# Tuning a minibinder for an ArsR-type protein from Kocuria palustris

The target is an HTH ArsR-type domain-containing protein from Kocuria palustris: MAYMMRVPSQPSAVHEAAQLLGNTLRLAILNLLREGPFSRAYAADRLGVNESNLSRQLSILTEHDLVTAEMMPGRGRPMLYAINEEAVETMLTLVGNYVRGLPLDRD

The starting design is a 64-residue helical minibinder: MTQIEKDKQELKEIREAKKNGDDPDMVYIMYKRLWWRTKKRDAESPLAKKVKKELEEFKAILEQ

Computed backbone of the complex, before any changes:
């Protein structure tokens, strides 16, 4: 992920959320996933981006558990990516609470 | 147009794509996304049940 300055007093979870959410393509991917899963080819067509750039960002989202991947049915299996709704909602709530000065969910 | 009316229209479009022999991966994805949306609104609605049934039938064909 691209460099993002560390703020010493900021919780590490907020820093990680800022890194993951601070990318226009990753936000577009999550937005498109809100209405259901897709393949790379589907997303590339809908977003107007090449599959190589999309694959990189999907890998980052998958590594951080915001997106899951499964095989499509049948032979010649492109991966089907789906949103991890609970993880994404938790992260958005964390960032929103932090910015608003509300208690973070630390338990 | 209401979201329900949009979803019914989308189901018609999926059925046409399937009949026309469009890319079966794309047809499957279209069904999955429509099921995802209709399920979230009301999984017990006639529309959601119909979409789920057609999705499972198409999935079975792909797995043959």
């Amino acid at each position: 992920m691209a460099y993002m300055m560390r703020v010493p007093s900021q919780p590490s979870a907020v820093h990680e959320a800022a890194q993951l959410l601070g990318n226009t393509l990753r936000l577009a991917i999550l937005n498109l996933l809100r209405e259901g899963p897709f393949s790379r080819a589907y997303a590339a067509d809908r977003l107007g981006v090449n599959e190589s750039n999309l694959s990189r960002q999907l890998s980052i989202l998958t590594e951080h558990d915001l997106v899951t991947a499964e095989m499509m049915p049948g032979r010649g299996r492109p991966m089907l990516y789906a949103i991890n709704e609970e993880a994404v909602e938790t992260m958005l709530t964390l960032v929103g609470n932090y910015v608003r000065g509300l208690p973070l969910d630390r338990d | 147009m209401t979201q329900i009316e949009k979803d019914k229209q989308e189901l018609k479009e999926i059925r046409e794509a399937k009949k026309n022999g469009d890319d079966p991966d794309m047809v499957y994805i279209m069904y999955k996304r429509l099921w995802w949306r209709t399920k979230k609104r009301d999984a017990e609605s006639p529309l959601a049940k119909k979409v789920k049934k057609e999705l499972e039938e198409f999935k079975a064909i792909l797995e043959q």

The site spans the target's helical Glu35 and Tyr42, the Gly36–Ser39 loop between them, a second loop bearing Met72 and Pro73, the strand residues Leu80 and Ile83, and helical Glu85. The binder lays its second helix across this surface, while its third reaches target Pro73.

All structures and changes in binding here come from computation, not experiment. Each trial mutates the parent sequence, the best design so far, and is compared with it.

1. How does M26H+I29V+K32A change binding to the target? It boosts predicted binding greatly. The binder's His26 keeps methionine's contact with target Tyr42 but leaves Ala41. Val29 holds target Phe38, Tyr42 and Met72 while giving up Ser39 and Leu80, and Ala32 only grazes target Pro37, where lysine packed. Binder Arg33 gains a hydrogen bond to Pro37's backbone, Arg37 trades its salt bridge with target Glu35 for a backbone hydrogen bond, and Trp36 loses its bond to target Arg34's backbone. Smaller side chains may let the helix sit closer, though no single mutation can be credited. This becomes the parent sequence.

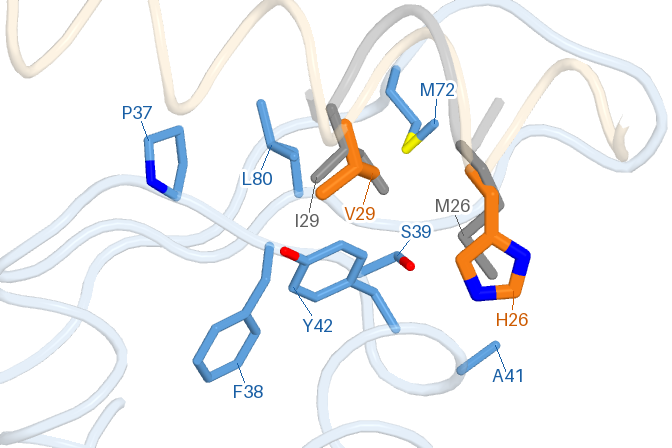
I29V and M26H near target Phe38, Tyr42 and Met72, with old side chains gray, new ones orange and target residues blue. Only one of the repeated predictions is pictured each time, with dashes for its possible hydrogen bonds; some don't hold up in repeat predictions, and the text doesn't count them.

2. Should we keep or cut Y28I+R33D? Cut; predicted binding worsens sharply, and no reliable complex emerges. In the parent sequence, binder Tyr28 rests on target Met72 and Pro73, while Arg33 hydrogen-bonds to target Tyr42 and the backbone of Leu32, Gly36 and Pro37. Aspartate is short and cannot donate those backbone bonds, which may outweigh any relief from repulsion by target Arg46.

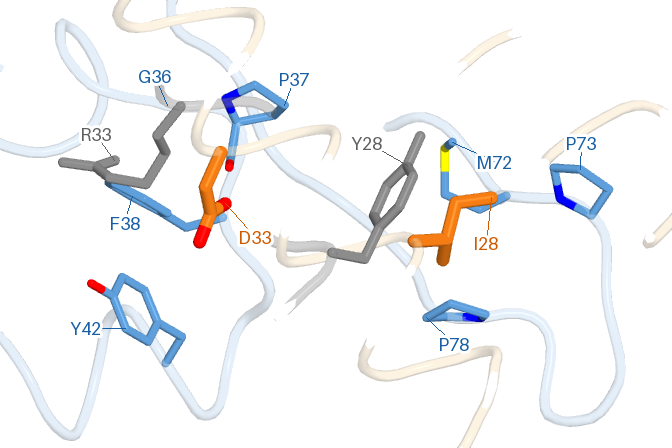
R33D and Y28I with target Gly36, Pro37, Tyr42, Met72 and Pro73.

3. Does H26Q+V29Y+E63N make this a weaker binder? Yes, it is predicted to be far weaker, with no trustworthy pose. Binder Val29 sits among target Phe38, Tyr42 and Met72, where a tyrosine ring may not fit. The changes to binder His26, against Tyr42, and Glu63, against target Pro73, could also contribute.

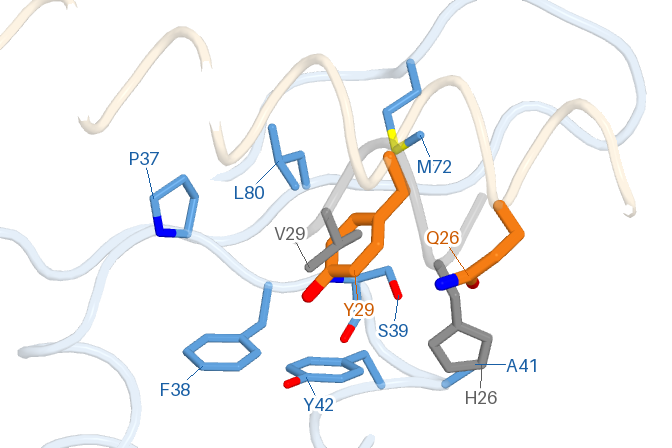
V29Y and H26Q with target Phe38, Tyr42 and Met72.

4. What is the expected outcome of R33Q+K40L+L62I? Probably much diminished binding, and the binder's placement becomes uncertain. Glutamine can donate hydrogen bonds but lacks the reach of binder Arg33. Leucine cannot form binder Lys40's salt bridge with target Glu85, and isoleucine reshapes the side chain facing target Pro73. The polar losses look the likelier causes.

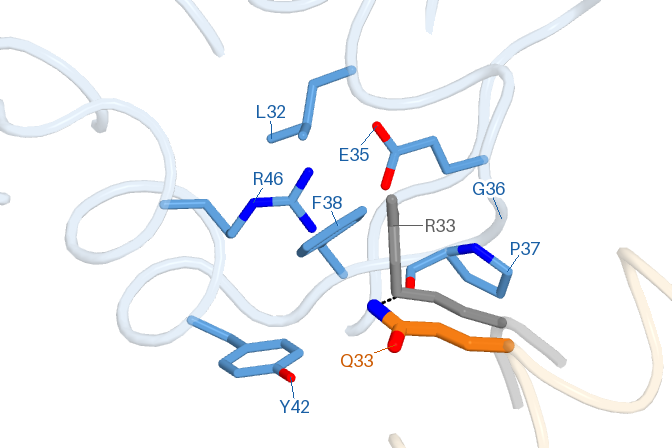
R33Q with target Glu35, Gly36, Pro37 and Tyr42.

5. With V29T+A32Y+W36Y in the binder, would the complex be more or less stable? Less stable, by prediction. The binder's Tyr32 packs against target Pro37 and Leu80, and Tyr36 hydrogen-bonds to target Glu85. However, Tyr36 loses tryptophan's contact with target Ile83, and Thr29 loses target Met72. Elsewhere, binder Asp25 and Arg33 pick up target Pro78 and Phe38 respectively, but Arg33 drops its bond to Pro37 and Leu62 leaves target Pro73. The new contacts apparently fail to repay the losses.

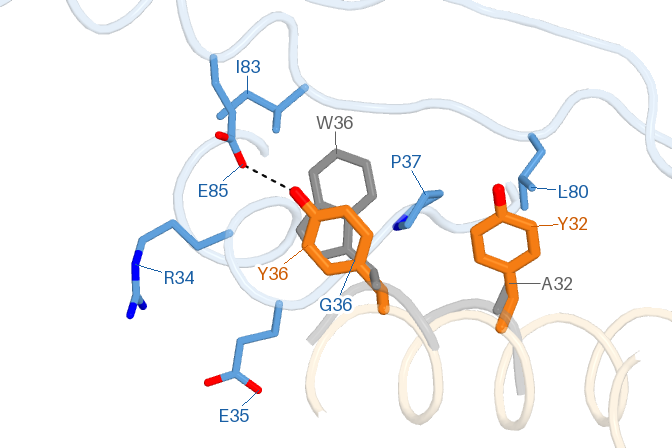
W36Y and A32Y with target Pro37, Leu80, Ile83 and Glu85.

6. Where does H26D+V29N+W36Y stand relative to the parent sequence? Far behind in predicted binding, without a dependable docking position. Binder His26 and Val29 both lie against target Tyr42, and Trp36 spreads from target Glu35 to Ile83 and Glu85. Two polar replacements and a smaller ring plausibly remove too much nonpolar surface at once.

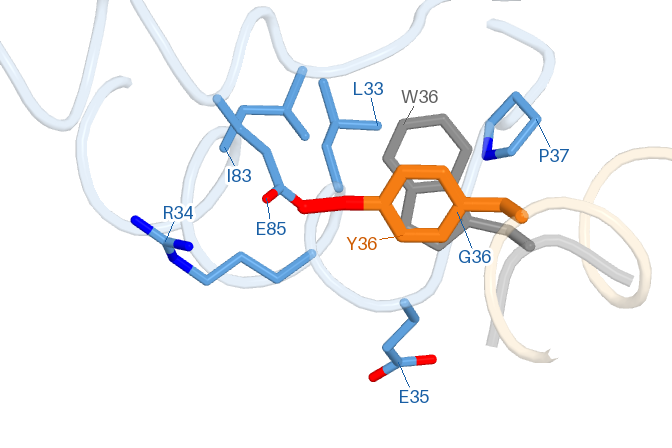
W36Y with target Glu35, Pro37, Ile83 and Glu85.

7. What does R33I+L62D do to binding? It severely erodes predicted binding, leaving no credible arrangement of the two chains. Isoleucine's side chain cannot make any of binder Arg33's hydrogen bonds to the target's Gly36–Pro37 backbone or Tyr42. Aspartate also replaces binder Leu62, a natural partner for the nonpolar ring of target Pro73, with a charge.

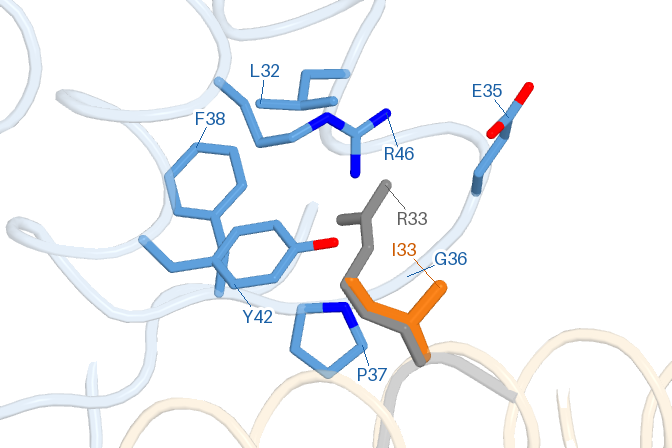
R33I laid onto the parent sequence's pose, with target Gly36, Pro37 and Tyr42.

8. Is H26M+Y28T one to keep or cut? Cut; computed binding falls steeply and the pose is unresolved. Methionine at binder position 26 packed against target Tyr42 in the starting design, so suspicion falls more on threonine, which is probably too small to cover target Met72 and Pro73 as Tyr28 does. The two effects are not separated, however.

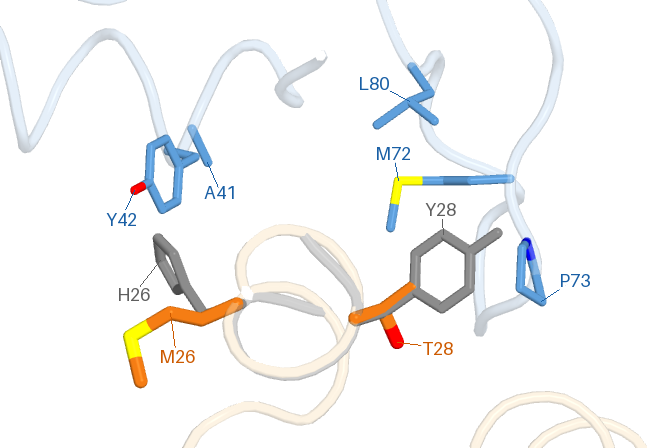
Y28T and H26M laid onto the parent sequence's pose, with target Tyr42, Met72 and Pro73.

9. Does M30F+R37L weaken the binder? Yes, the prediction is weaker binding. The binder's Phe30 packs against target Tyr42, which methionine only brushed, but His26 loses that same ring, perhaps displaced. Leu37 still touches target Glu35 but cannot make arginine's hydrogen bond to its backbone, and offers the acid no positive charge.

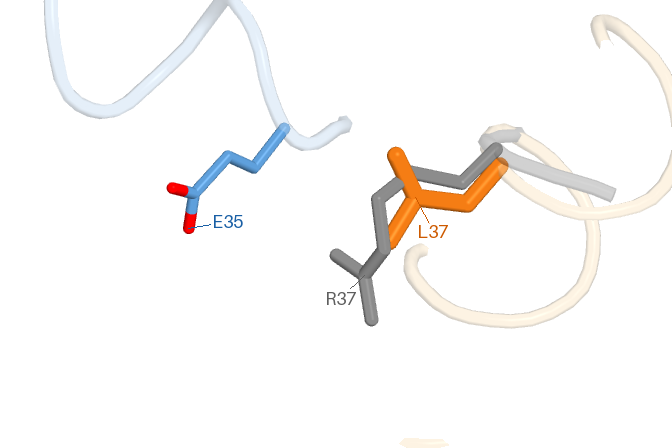
R37L beside target Glu35.

10. What should we expect from R37N+E63Y? Probably diminished binding. The binder's Asn37 retains the hydrogen bond to target Glu35's backbone, but loses arginine's packing there and its charge. Tyr63 touches target Pro73 just as glutamate did. Together with trial 9, this hints that position 37 benefits from combining length, charge and hydrogen bonding.

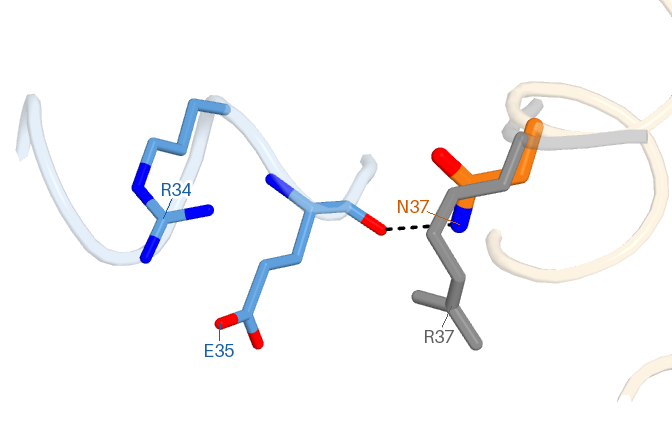
R37N with target Arg34 and Glu35.

11. Would H26N+V29I+R33I make the complex more or less stable? Much less stable in the modelling, which finds no convincing pose. Isoleucine at binder position 29 was accommodated in the starting design, so it is the less likely cause. Ile33 again removes arginine's bonds to the target loop, while Asn26 takes away the ring resting on target Tyr42.

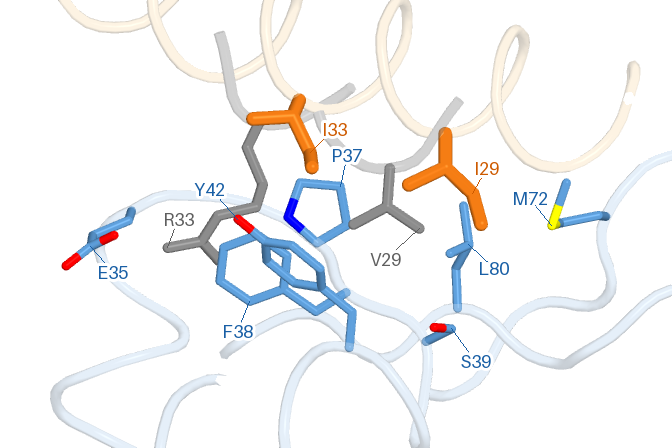
R33I and V29I with target Pro37, Phe38, Tyr42 and Met72.

12. Does K18R+M30L rank ahead of or behind the parent sequence? Ahead, with stronger predicted binding. The contacts do not explain why. Binder position 18, in the first helix, has no consistent contact with the target before or after, and Leu30 skims target Tyr42 as methionine did. An effect on the binder's own fold is possible. Both mutations pass into the new parent sequence.

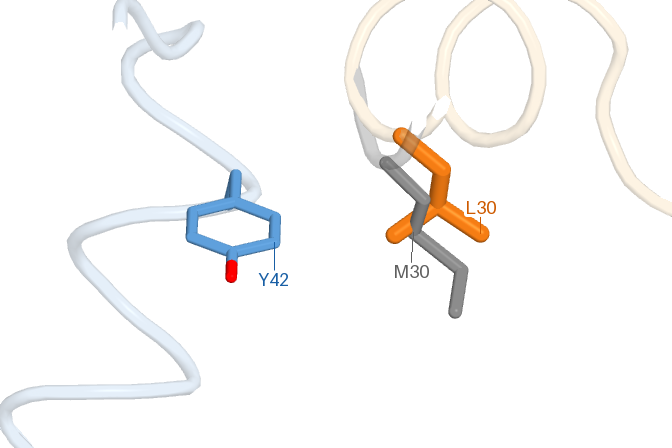
M30L beside target Tyr42.

13. How does R33H+L62R affect binding? It erodes predicted binding heavily, and the chains no longer dock with any certainty. Histidine can hydrogen-bond, but is probably too short to link the target's Gly36–Pro37 backbone and Tyr42 as binder Arg33 does. Arg62 also brings a charge to the binder's nonpolar contact with target Pro73.

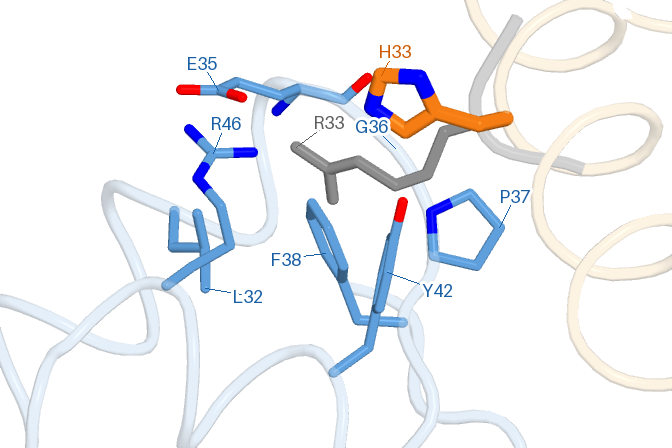
R33H with target Gly36, Pro37, Tyr42 and Arg46.

14. What is the call on R33W+K59W, keep or cut? Cut; predicted binding is far worse, with no settled pose. Tryptophan offers bulk at binder position 33, but its rigid ring is unlikely to reproduce arginine's bonds to the target loop. Any benefit from a ring replacing binder Lys59 at target Pro73 is undetectable here.

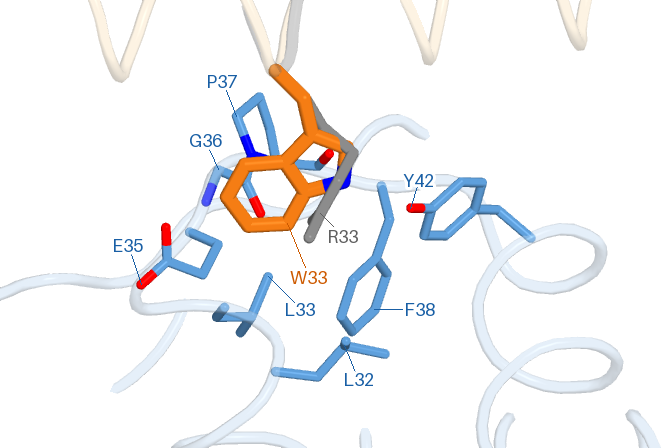
R33W laid onto the parent sequence's pose, with target Gly36, Pro37 and Tyr42.

15. Does V29T+W36Y+L62Y give a weaker binder? Yes, weaker as modelled. The binder's Tyr62 keeps target Pro73 and adds Gly74. Tyr36 touches target Glu35 and hydrogen-bonds to Glu85 but gives up Ile83, while Thr29 loses target Ser39 and Met72. Trial 5 shares V29T+W36Y and the loss of Met72 and Ile83, which suggests this pair is costly without showing which member matters more.

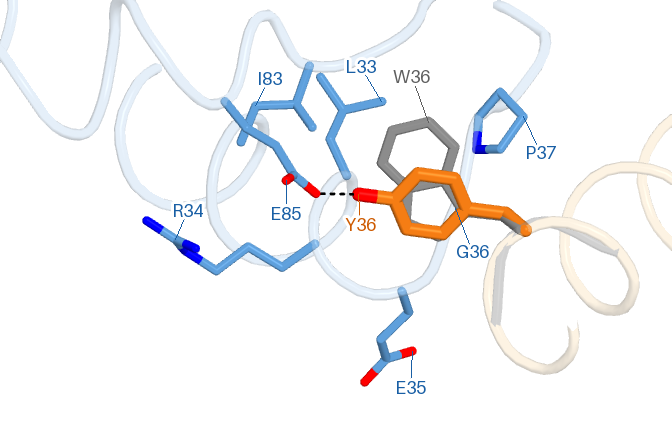
W36Y with target Glu35, Pro37, Ile83 and Glu85.

16. What is the likely result of D25M+R33F+R37Y? Probably greatly diminished binding, with no reliable placement. Methionine might suit binder position 25, which faces target Met72. But aromatic rings replace both binder arginines that hydrogen-bond to the target backbone from Glu35 to Pro37, and phenylalanine's side chain has no donor at all.

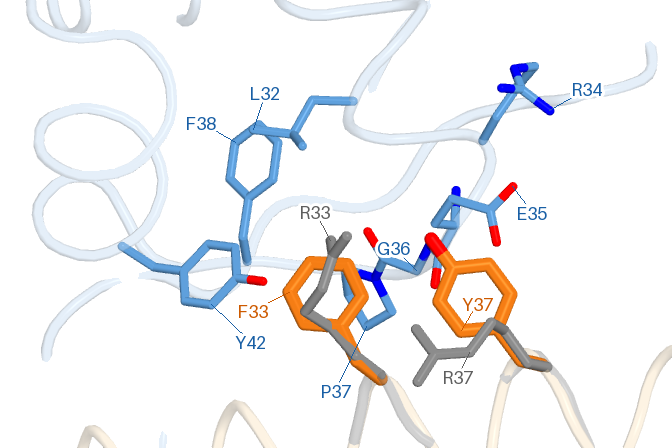
R33F and R37Y laid onto the parent sequence's pose, with target Glu35, Gly36, Pro37 and Tyr42.

17. Would A32M+R33F+E63I leave the complex more or less stable? Far less stable by computation, and the pose is again in doubt. Binder Ala32 lightly touches target Pro37 and Leu80, and Glu63 meets target Pro73, so nonpolar replacements look reasonable. They do not rescue the variant, most plausibly because Phe33 removes arginine's hydrogen bonds.

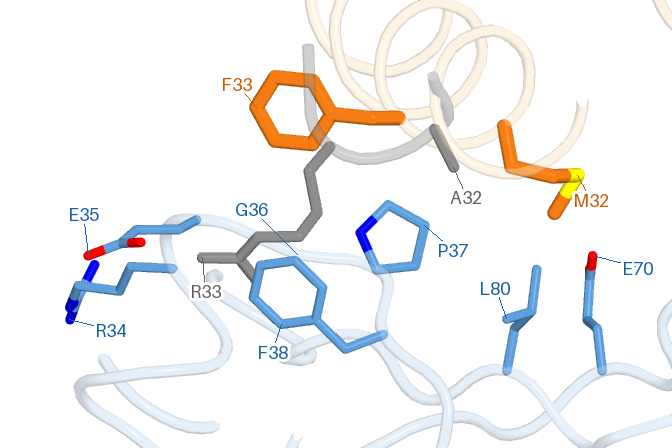
R33F and A32M with target Gly36, Pro37, Phe38 and Leu80.

18. Where does H26D+K52E+I61V stand against the parent sequence? Behind it in predicted binding. The binder's Asp26 no longer keeps in contact with target Tyr42, where histidine packed. Positions 52 and 61, in the third helix, make no lasting target contact either way. The lost ring contact is the visible explanation, though effects on the binder's fold remain possible.

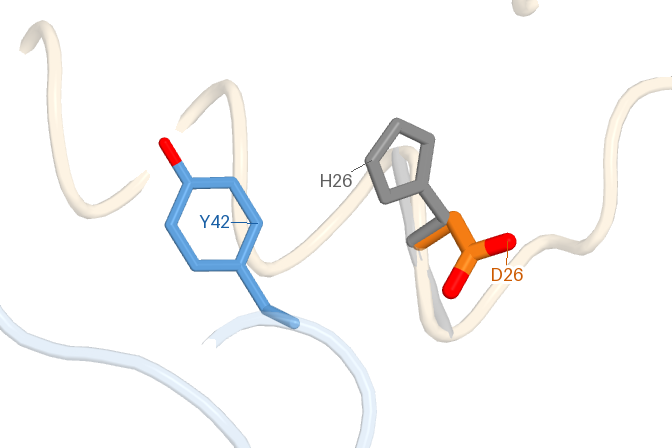
H26D beside target Tyr42.

The best design overall comes from trial 12 and carries K18R+M26H+I29V+M30L+K32A. It has a confidently modelled interface and far better predicted binding than the start: MTQIEKDKQELKEIREARKNGDDPDHVYVLYARLWWRTKKRDAESPLAKKVKKELEEFKAILEQ

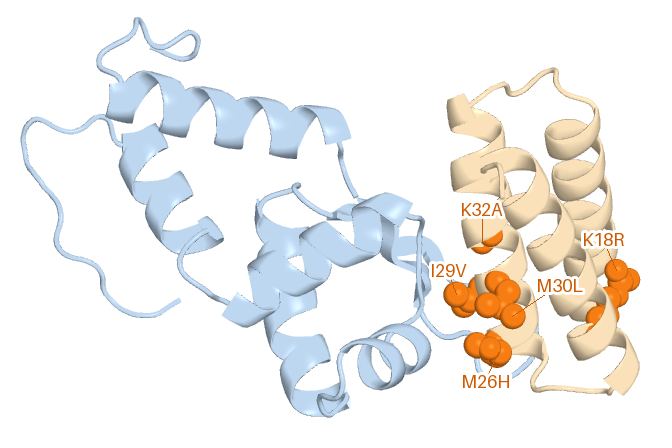
The final complex, with the target pale blue, the binder pale orange and side chains that differ from the start as orange spheres.

What does this target want from a binder? Since every trial combines mutations, the answer rests on recurring patterns. Above all, the predictions favor arginine at binder position 33, hydrogen-bonding to the target's Gly36–Pro37 backbone and Tyr42 despite nearby Arg46. Every variant replacing it fares far worse, whether the substitute is acidic, polar, aliphatic or aromatic.

Around it, they favor a compact nonpolar Val29 among target Phe38, Tyr42 and Met72, His26 against Tyr42, Tyr28 over Met72 and Pro73, and a broad Trp36 spanning Pro37 and Ile83. Long, positive side chains suit the target's acids, with binder Arg37 at Glu35 and Lys40 at Glu85. Binder Lys59, Leu62 and Glu63 cover target Pro73, while Arg18, Leu30 and Ala32 accompany gains with little or no contact of their own.

The predictions argue against polar or bulky residues at binder position 29, aspartate at 26, smaller side chains at 28 and 36, and removing the charge at 37 or 40. They also discourage adding an aromatic contact at the expense of the packing and hydrogen bonds already in place.